# A minibinder against an Actinomycetes hydrolase

The binder covers a patch of loops and short helical stretches on an Actinomycetes hydrolase, where acidic side chains lie beside prolines and valines. All structures and outcomes here are computed, not measured.

Target sequence: MSINRVIIVHGFGAGVDDHWFPWLADAVDAERIALPESRDPREDPWTSTLVSAFGDVDENTTIVAHSLGCVASIRALSATLSPDGRLGRFVAVAPFARTLQPVGEPDLDAFIESGLPAFLSGIDVASVGRQIIDRHVLRSDDDPVVDATASDEFADLLATTSLVVPGAGHFLADDGVTRLDEVVRLLR

Starting binder, 66 residues: MDLTGKTLRQLKVTRYHYRRMAYKLRIGDDAQYGYSDYTPEEKEVVAQEADPKWKQAQAAIQELMA

Modelled complex:
């Protein structure tokens, strides 16, 4: 029996069938968590959904998270891991743990102003990171939503360094990213 | 499209906007752009008008990053 559980956590405005998520799920037999109201995310429902879906994660569990899904996963791990608990692997794609600049997209800009602070409030990425065995950050060199320094700061909090994927934008299908081999290589 | 004086971030945001618009029109997920009354063929025309704009921004980004 395989004990290598892989879970995909999407970000703002996305769902389980977007971008590279279905491709990755097929490639590594991953679960995909559908988060509620992804175009108007609320911290409490997202945390509740992730805690329920994660269940008893352990050193044989990998979480692959995108963008807002990264801090949302950290919050859920903080709520579900016992003090002695460990997560096997966390792969953060275009992560951030600080506020973002508006990009001229109304729904995202409104969320940045009004909803994002709740997702960032009280999180301690470094503390959760000490309960994660393998920690990886992917970022692009041309992300207009999440500045490279924000992802590098997230990597620093996880005591790792960023793997740079040139030209990937914000890792969206809009950016031409419908598969992401770099993640599969990290899961091997 | 006039990109004179834009910073690297402004160019990245410009490319994001037009590339996303062209993509969304082509897959029919375009409600935010106000083209719901257009046929798929009419949406393709609009997407084709957006393509040179994000490509122009991409070239400007590459020039600044060189």
């Amino acid at each position: 029996m395989s004990i290598n559980r892989v879970i995909i956590v999407h970000g703002f405005g996305a769902g389980v069938d977007d971008h590279w998520f279905p491709w990755l799920a097929d490639a590594v037999d991953a679960e995909r968590i559908a988060l509620p109201e992804s175009r108007d995310p609320r911290e409490d429902p997202w945390t509740s959904t992730l805690v329920s879906a994660f269940g008893d994660v352990d050193e044989n569990t990998t979480i692959v998270a995108h963008s807002l899904g990264c801090v949302a996963s950290i919050r859920a791990l903080s709520a579900t891991l016992s003090p002695d608990g460990r997560l096997g692997r966390f792969v953060a794609v275009a992560p951030f743990a600080r506020t973002l600049q508006p990009v001229g997209e109304p729904d995202l800009d409104a969320f940045i102003e009004s909803g994002l602070p709740a997702f960032l409030s009280g999180i301690d990425v470094a503390s959760v990171g000490r309960q994660i065995i393998d920690r990886h950050v992917l970022r692009s060199d041309d992300d207009p939503v999440v500045d490279a320094t924000a992802s590098d700061e997230f990597a620093d909090l996880l005591a790792t360094t960023s793997l740079v994927v040139p030209g990937a934008g914000h890792f969206l299908a809009d950016d031409g990213v419908t598969r992401l081999d770099e993640v599969v290589r990290l899961l091997r | 499209m006039d990109l004179t004086g834009k910073t690297l971030r402004q160019l990245k945001v410009t490319r994001y906007h037009y590339r996303r618009m062209a993509y969304k029109l082509r897959i029919g997920d375009d409600a935010q752009y106000g083209y719901s009354d257009y046929t798929p063929e009419e949406k393709e025309v609009v997407a084709q008008e957006a393509d040179p704009k994000w490509k122009q921004a991409q070239a400007a980004i590459q020039e600044l990053m060189a």

Mutations are always in the binder, and each candidate is built on the best design so far.

## 1. R15→S and R19→I

In helix 1, R15 forms a salt bridge with target D142, and R19 with target D175. Predicted recognition of the target is poorer in this candidate. It has no reliable placement, plausibly because neither replacement can pair with an aspartate's charge. Both mutations are dropped.

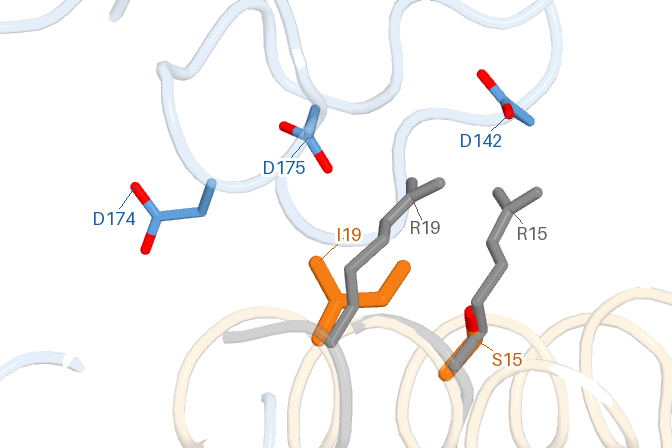
R15→S and R19→I near target D142, D174 and D175, with old side chains gray, new ones orange and target residues blue. These views use one predicted model apiece and draw its polar contacts as dashes; the discussion ignores those that don't recur across predictions.

## 2. R9→Q and R19→H

R9, early in helix 1, rests against target Q101 and hydrogen-bonds to the P102 backbone; R19 pairs with target D175. Modelled binding worsens. The new contacts are uncertain, but shorter, largely neutral residues may miss these partners. Neither is kept.

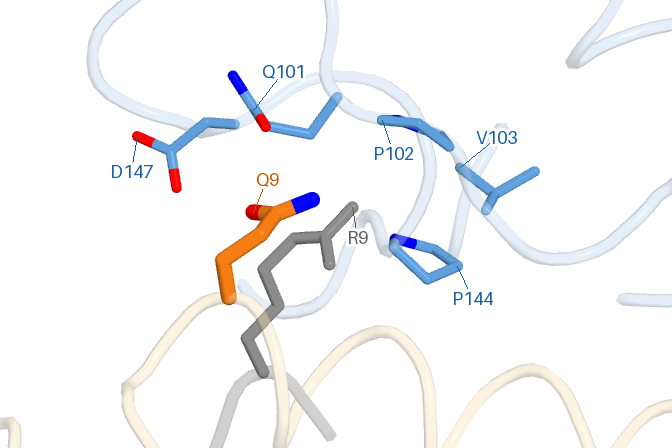
R9→Q near target Q101 and P102.

## 3. R15→K and Y16→H

R15 holds both the side chain and backbone of target D142, while Y16 lies against target P144 and V145. One would expect this candidate to bind more weakly than the start. No clear arrangement emerges. Lysine keeps the charge, so the cost may lie in arginine's geometry or tyrosine's larger ring being lost.

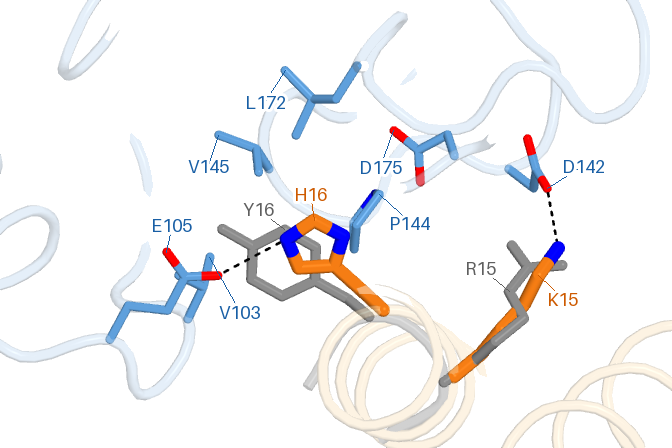
R15→K and Y16→H near target D142, P144 and V145.

## 4. R9→W and Y23→M

R9 meets target Q101 and P102; Y23, farther along helix 1, covers target A173 and D174. The prediction is a regression from the starting design. Docking is uncertain; tryptophan may fit the loop poorly, or methionine may not replace a flat ring.

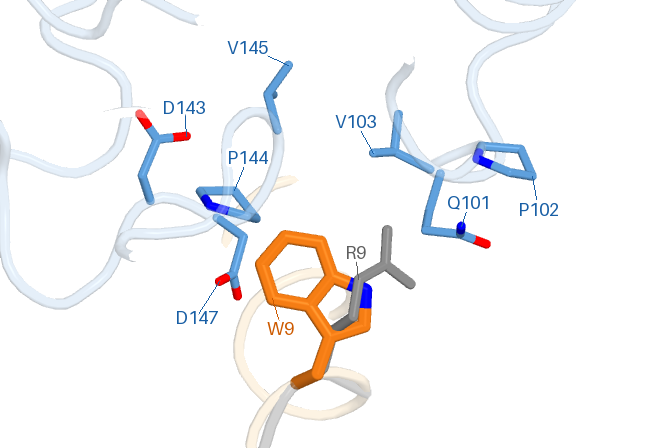
R9→W, overlaid on the earlier pose, near target Q101 and P102.

## 5. R19→K and Q32→Y

R19 pairs with target D175, and binder loop residue Q32 grazes target E105. The modelled complex holds together less tightly than the starting one. Its contacts are unresolved, leaving lysine's shorter reach and tyrosine's bulk as possible causes.

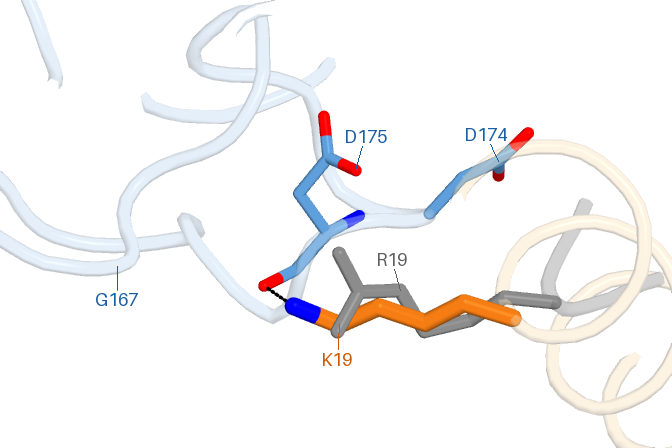
R19→K near target D174 and D175.

## 6. V13→I and Y16→W

In helix 1, V13 touches target V103, and Y16 touches target P144 and V145. This candidate is expected to roughly equal the start in binding.

I13 still meets V103, and W16 extends its reach to target V103 and E105, but R9 stops resting on target Q101. The gains and the loss may cancel. The start remains the best design so far.

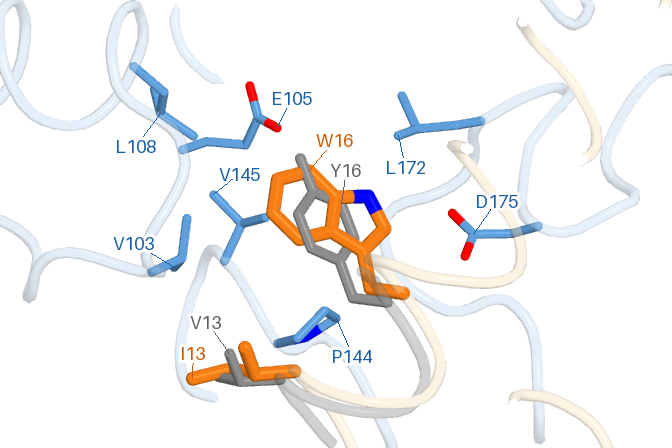
V13→I and Y16→W near target V103, E105, P144 and V145.

## 7. K12→H and R15→L

K12, in helix 1, hydrogen-bonds to the target's D141 backbone and lies against D142 and P144; R15 pairs with target D142. Computed recognition is poorer. The binder finds no dependable position, perhaps for lack of these polar links, and both mutations are discarded.

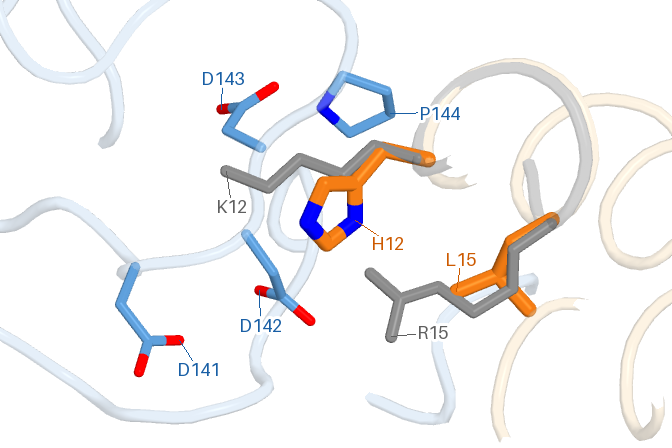
K12→H and R15→L near target D141, D142 and P144.

## 8. R9→A and Y23→F

R9 contacts target Q101 and P102, and Y23 contacts target A173 and D174. Predicted binding worsens, so neither mutation stays. Without a trustworthy pose, losing arginine's reach cannot be separated from losing tyrosine's hydroxyl.

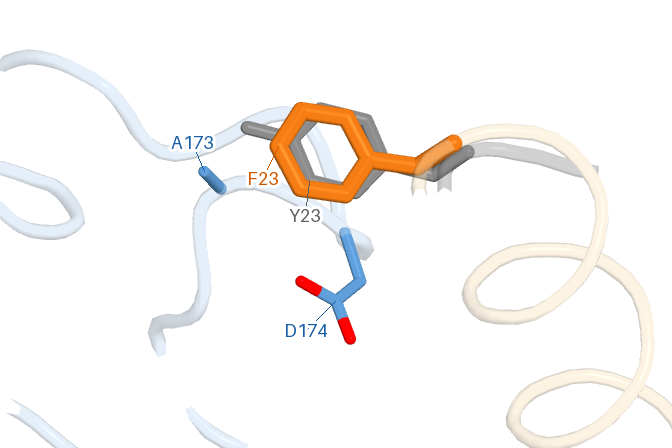
Y23→F, overlaid on the earlier pose, near target A173 and D174.

## 9. Y18→F and L64→A

Neither Y18 in helix 1 nor L64 in helix 2 touches the target consistently. One would expect this candidate to bind far more tightly than the start.

The new residues also lack steady target contacts, though binder Q32 gains a hydrogen bond to target E105. Altered packing within the binder might position its face better, but the contacts do not explain so large a gain or show which mutation matters. Both are carried forward.

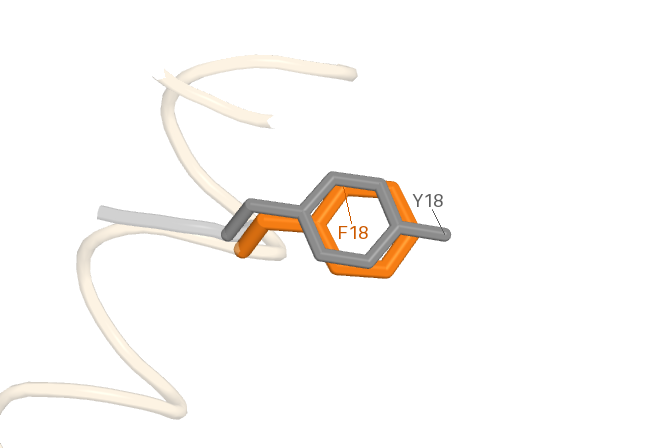
Y18→F, with no target residue close enough to draw.

## 10. R15→L and R20→H

These helix 1 arginines form salt bridges, R15 with target D142 and R20 with target D174. The prediction is a large regression from candidate 9. No convincing complex appears, possibly because less positive charge now faces the aspartates.

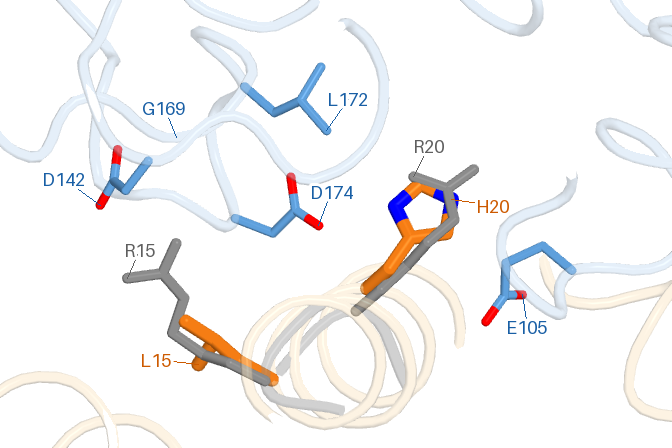
R15→L and R20→H near target D142 and D174.

## 11. R9→V and Q32→M

R9 hydrogen-bonds to the target's P102 backbone, and Q32 to target E105. The computed complex is far less tight than candidate 9's. Its geometry is uncertain, but neither new side chain can donate those bonds, a likely cost.

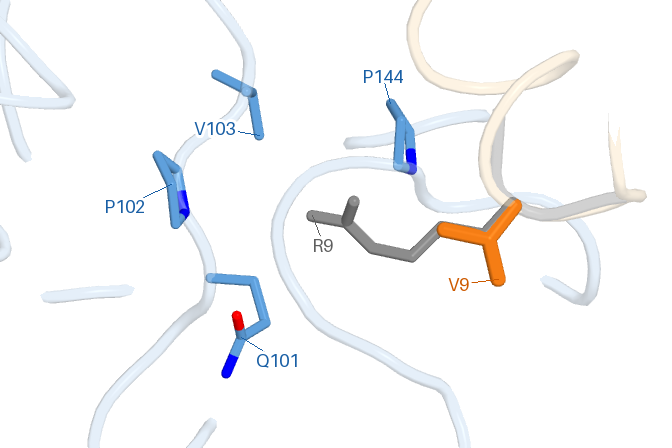
R9→V, overlaid on the earlier pose, near target Q101 and P102.

## 12. V13→F and R15→H

V13 sits against target V103, and R15 pairs with target D142. This candidate is expected to fall far short of candidate 9 in binding. It cannot be placed reliably; phenylalanine may crowd V103, and histidine probably gives up the salt bridge.

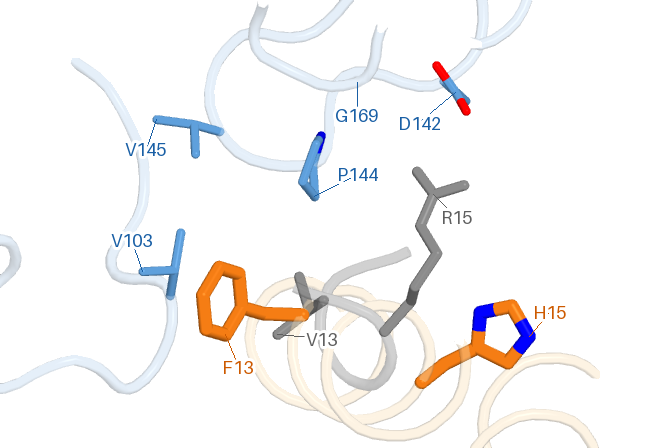
V13→F and R15→H near target V103 and D142.

## 13. K12→Q and R19→G

K12 contacts target D141, D142 and P144. R19 pairs with target D175 and, in candidate 9, also touches D174 and bonds to its backbone. Predicted recognition is far poorer, and the pair is dropped. The interface is unresolved, but glycine removes the whole side chain and may loosen the helix.

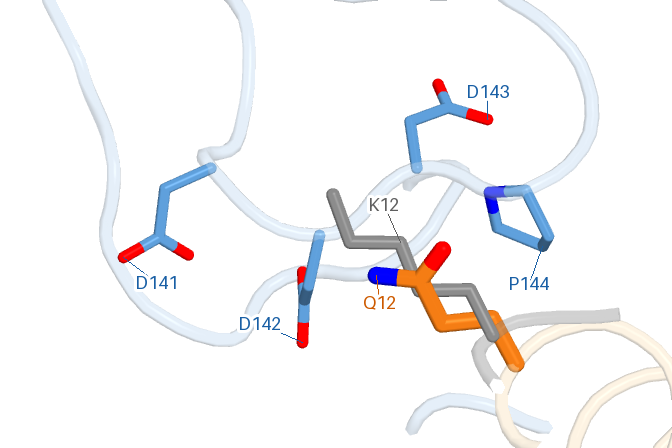
K12→Q near target D141, D142 and P144.

## 14. K12→M and R15→L

K12 bonds to the target's D141 backbone, while R15 grips target D142. Modelled binding worsens, leaving candidate 9 in place.

M12 still lies against target D142 and P144 but loses the backbone bond, and L15 only brushes D142. Binder R9 gains a hydrogen bond to the target's P144 backbone, apparently too little to compensate.

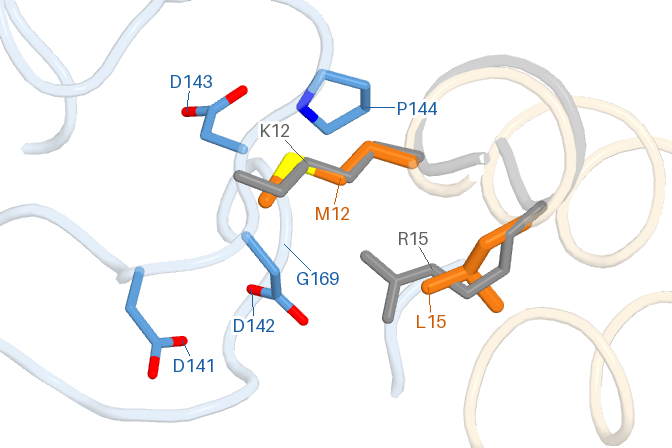
K12→M and R15→L near target D141, D142 and P144.

## 15. K12→D and Y23→H

K12 lies along the target loop bearing D141 and D142; Y23 covers target A173 and D174. One would expect far weaker binding than with candidate 9. No credible pose results. The acidic loop may repel aspartate, though histidine could also contribute.

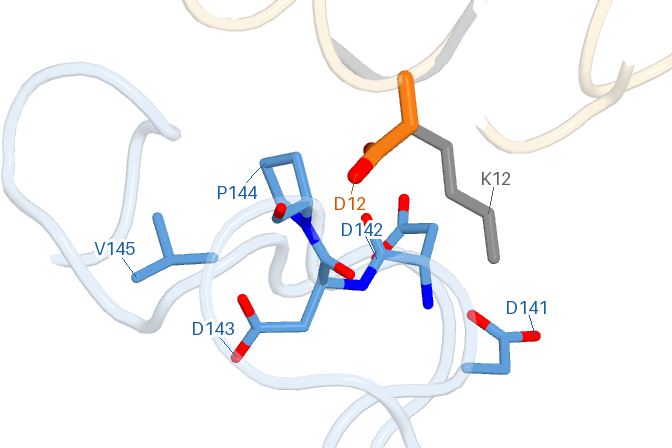
K12→D, overlaid on the earlier pose, near target D141, D142 and D143.

## 16. K12→R and Y23→H

Again, K12 meets target D141, D142 and P144, and Y23 meets target A173 and D174. The computed result is a steep regression from candidate 9, with uncertain contacts. Y23→H fares badly with either charge at position 12, which casts suspicion on it without isolating it.

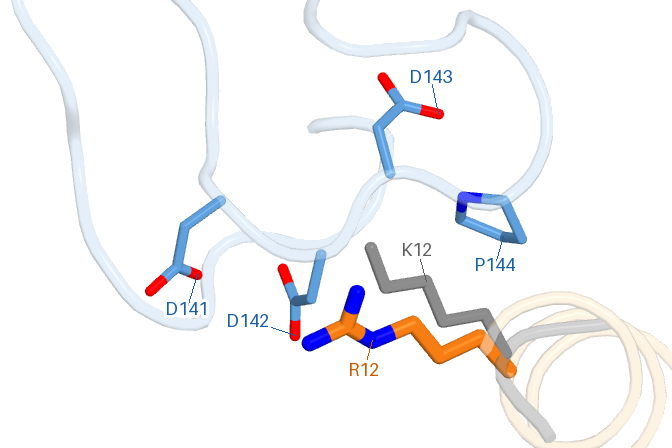
K12→R near target D141, D142 and P144.

## 17. K12→L and T14→V

K12 bonds to the target's D141 backbone and leans on D142 and P144; T14, also in helix 1, has no lasting target contact. The complex is predicted to be far tighter than candidate 9's.

L12 keeps the packing without the hydrogen bond, V14 makes no steady contact, and binder R19 no longer packs against target D174. Leucine may cover the proline without the cost of burying a charge, or valine may help the binder internally. The contacts do not settle this. Both mutations are kept.

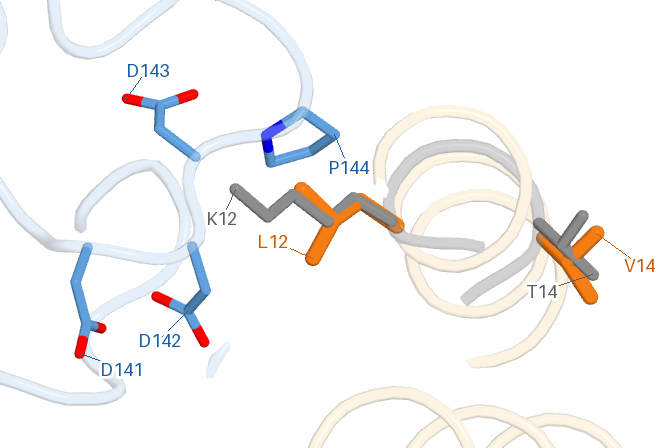
K12→L and T14→V near target D141, D142 and P144.

## The resulting design

Candidate 17 is the overall best, predicted to bind far better than the start. It carries K12→L, T14→V, Y18→F and L64→A.

Final sequence: MDLTGKTLRQLLVVRYHFRRMAYKLRIGDDAQYGYSDYTPEEKEVVAQEADPKWKQAQAAIQEAMA

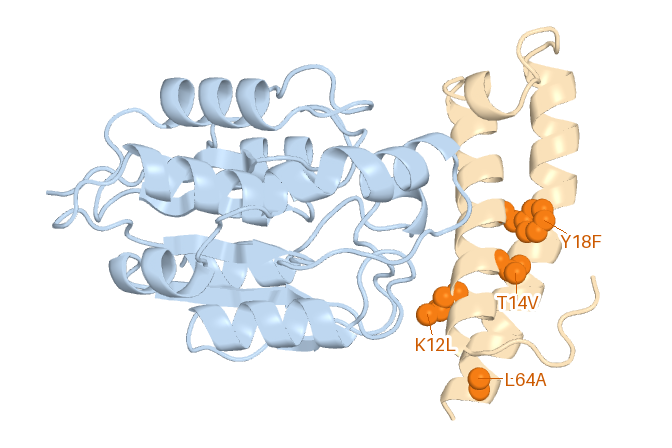
The final complex, with the target pale blue, the binder pale orange and side chains that differ from the start as orange spheres.

## What this target wants

The predictions favor a helix that presents arginines to the target's aspartates: R15 to D142, R19 to D175 and R20 to D174. Binder R9 hydrogen-bonds to target Q101 and the P102 backbone. Around these, binder H17 bonds to target E105, binder D29 pairs with target R39, and binder M65 rests on target D141.

They also favor packing among the charges: leucine at 12 against target D142 and P144, a large aromatic at 16 over V103, P144 and V145, and tyrosine at 23 over A173 and D174. Tryptophan at 16 is tolerated alongside isoleucine at 13. Positions without steady target contact deserve attention too, since both predicted gains include them.

The predictions argue against replacing the interface arginines, even with lysine at 15 or 19, against replacing Y23, and against an acid at 12. Every mutation is tested with a partner, so each single-position preference remains an inference.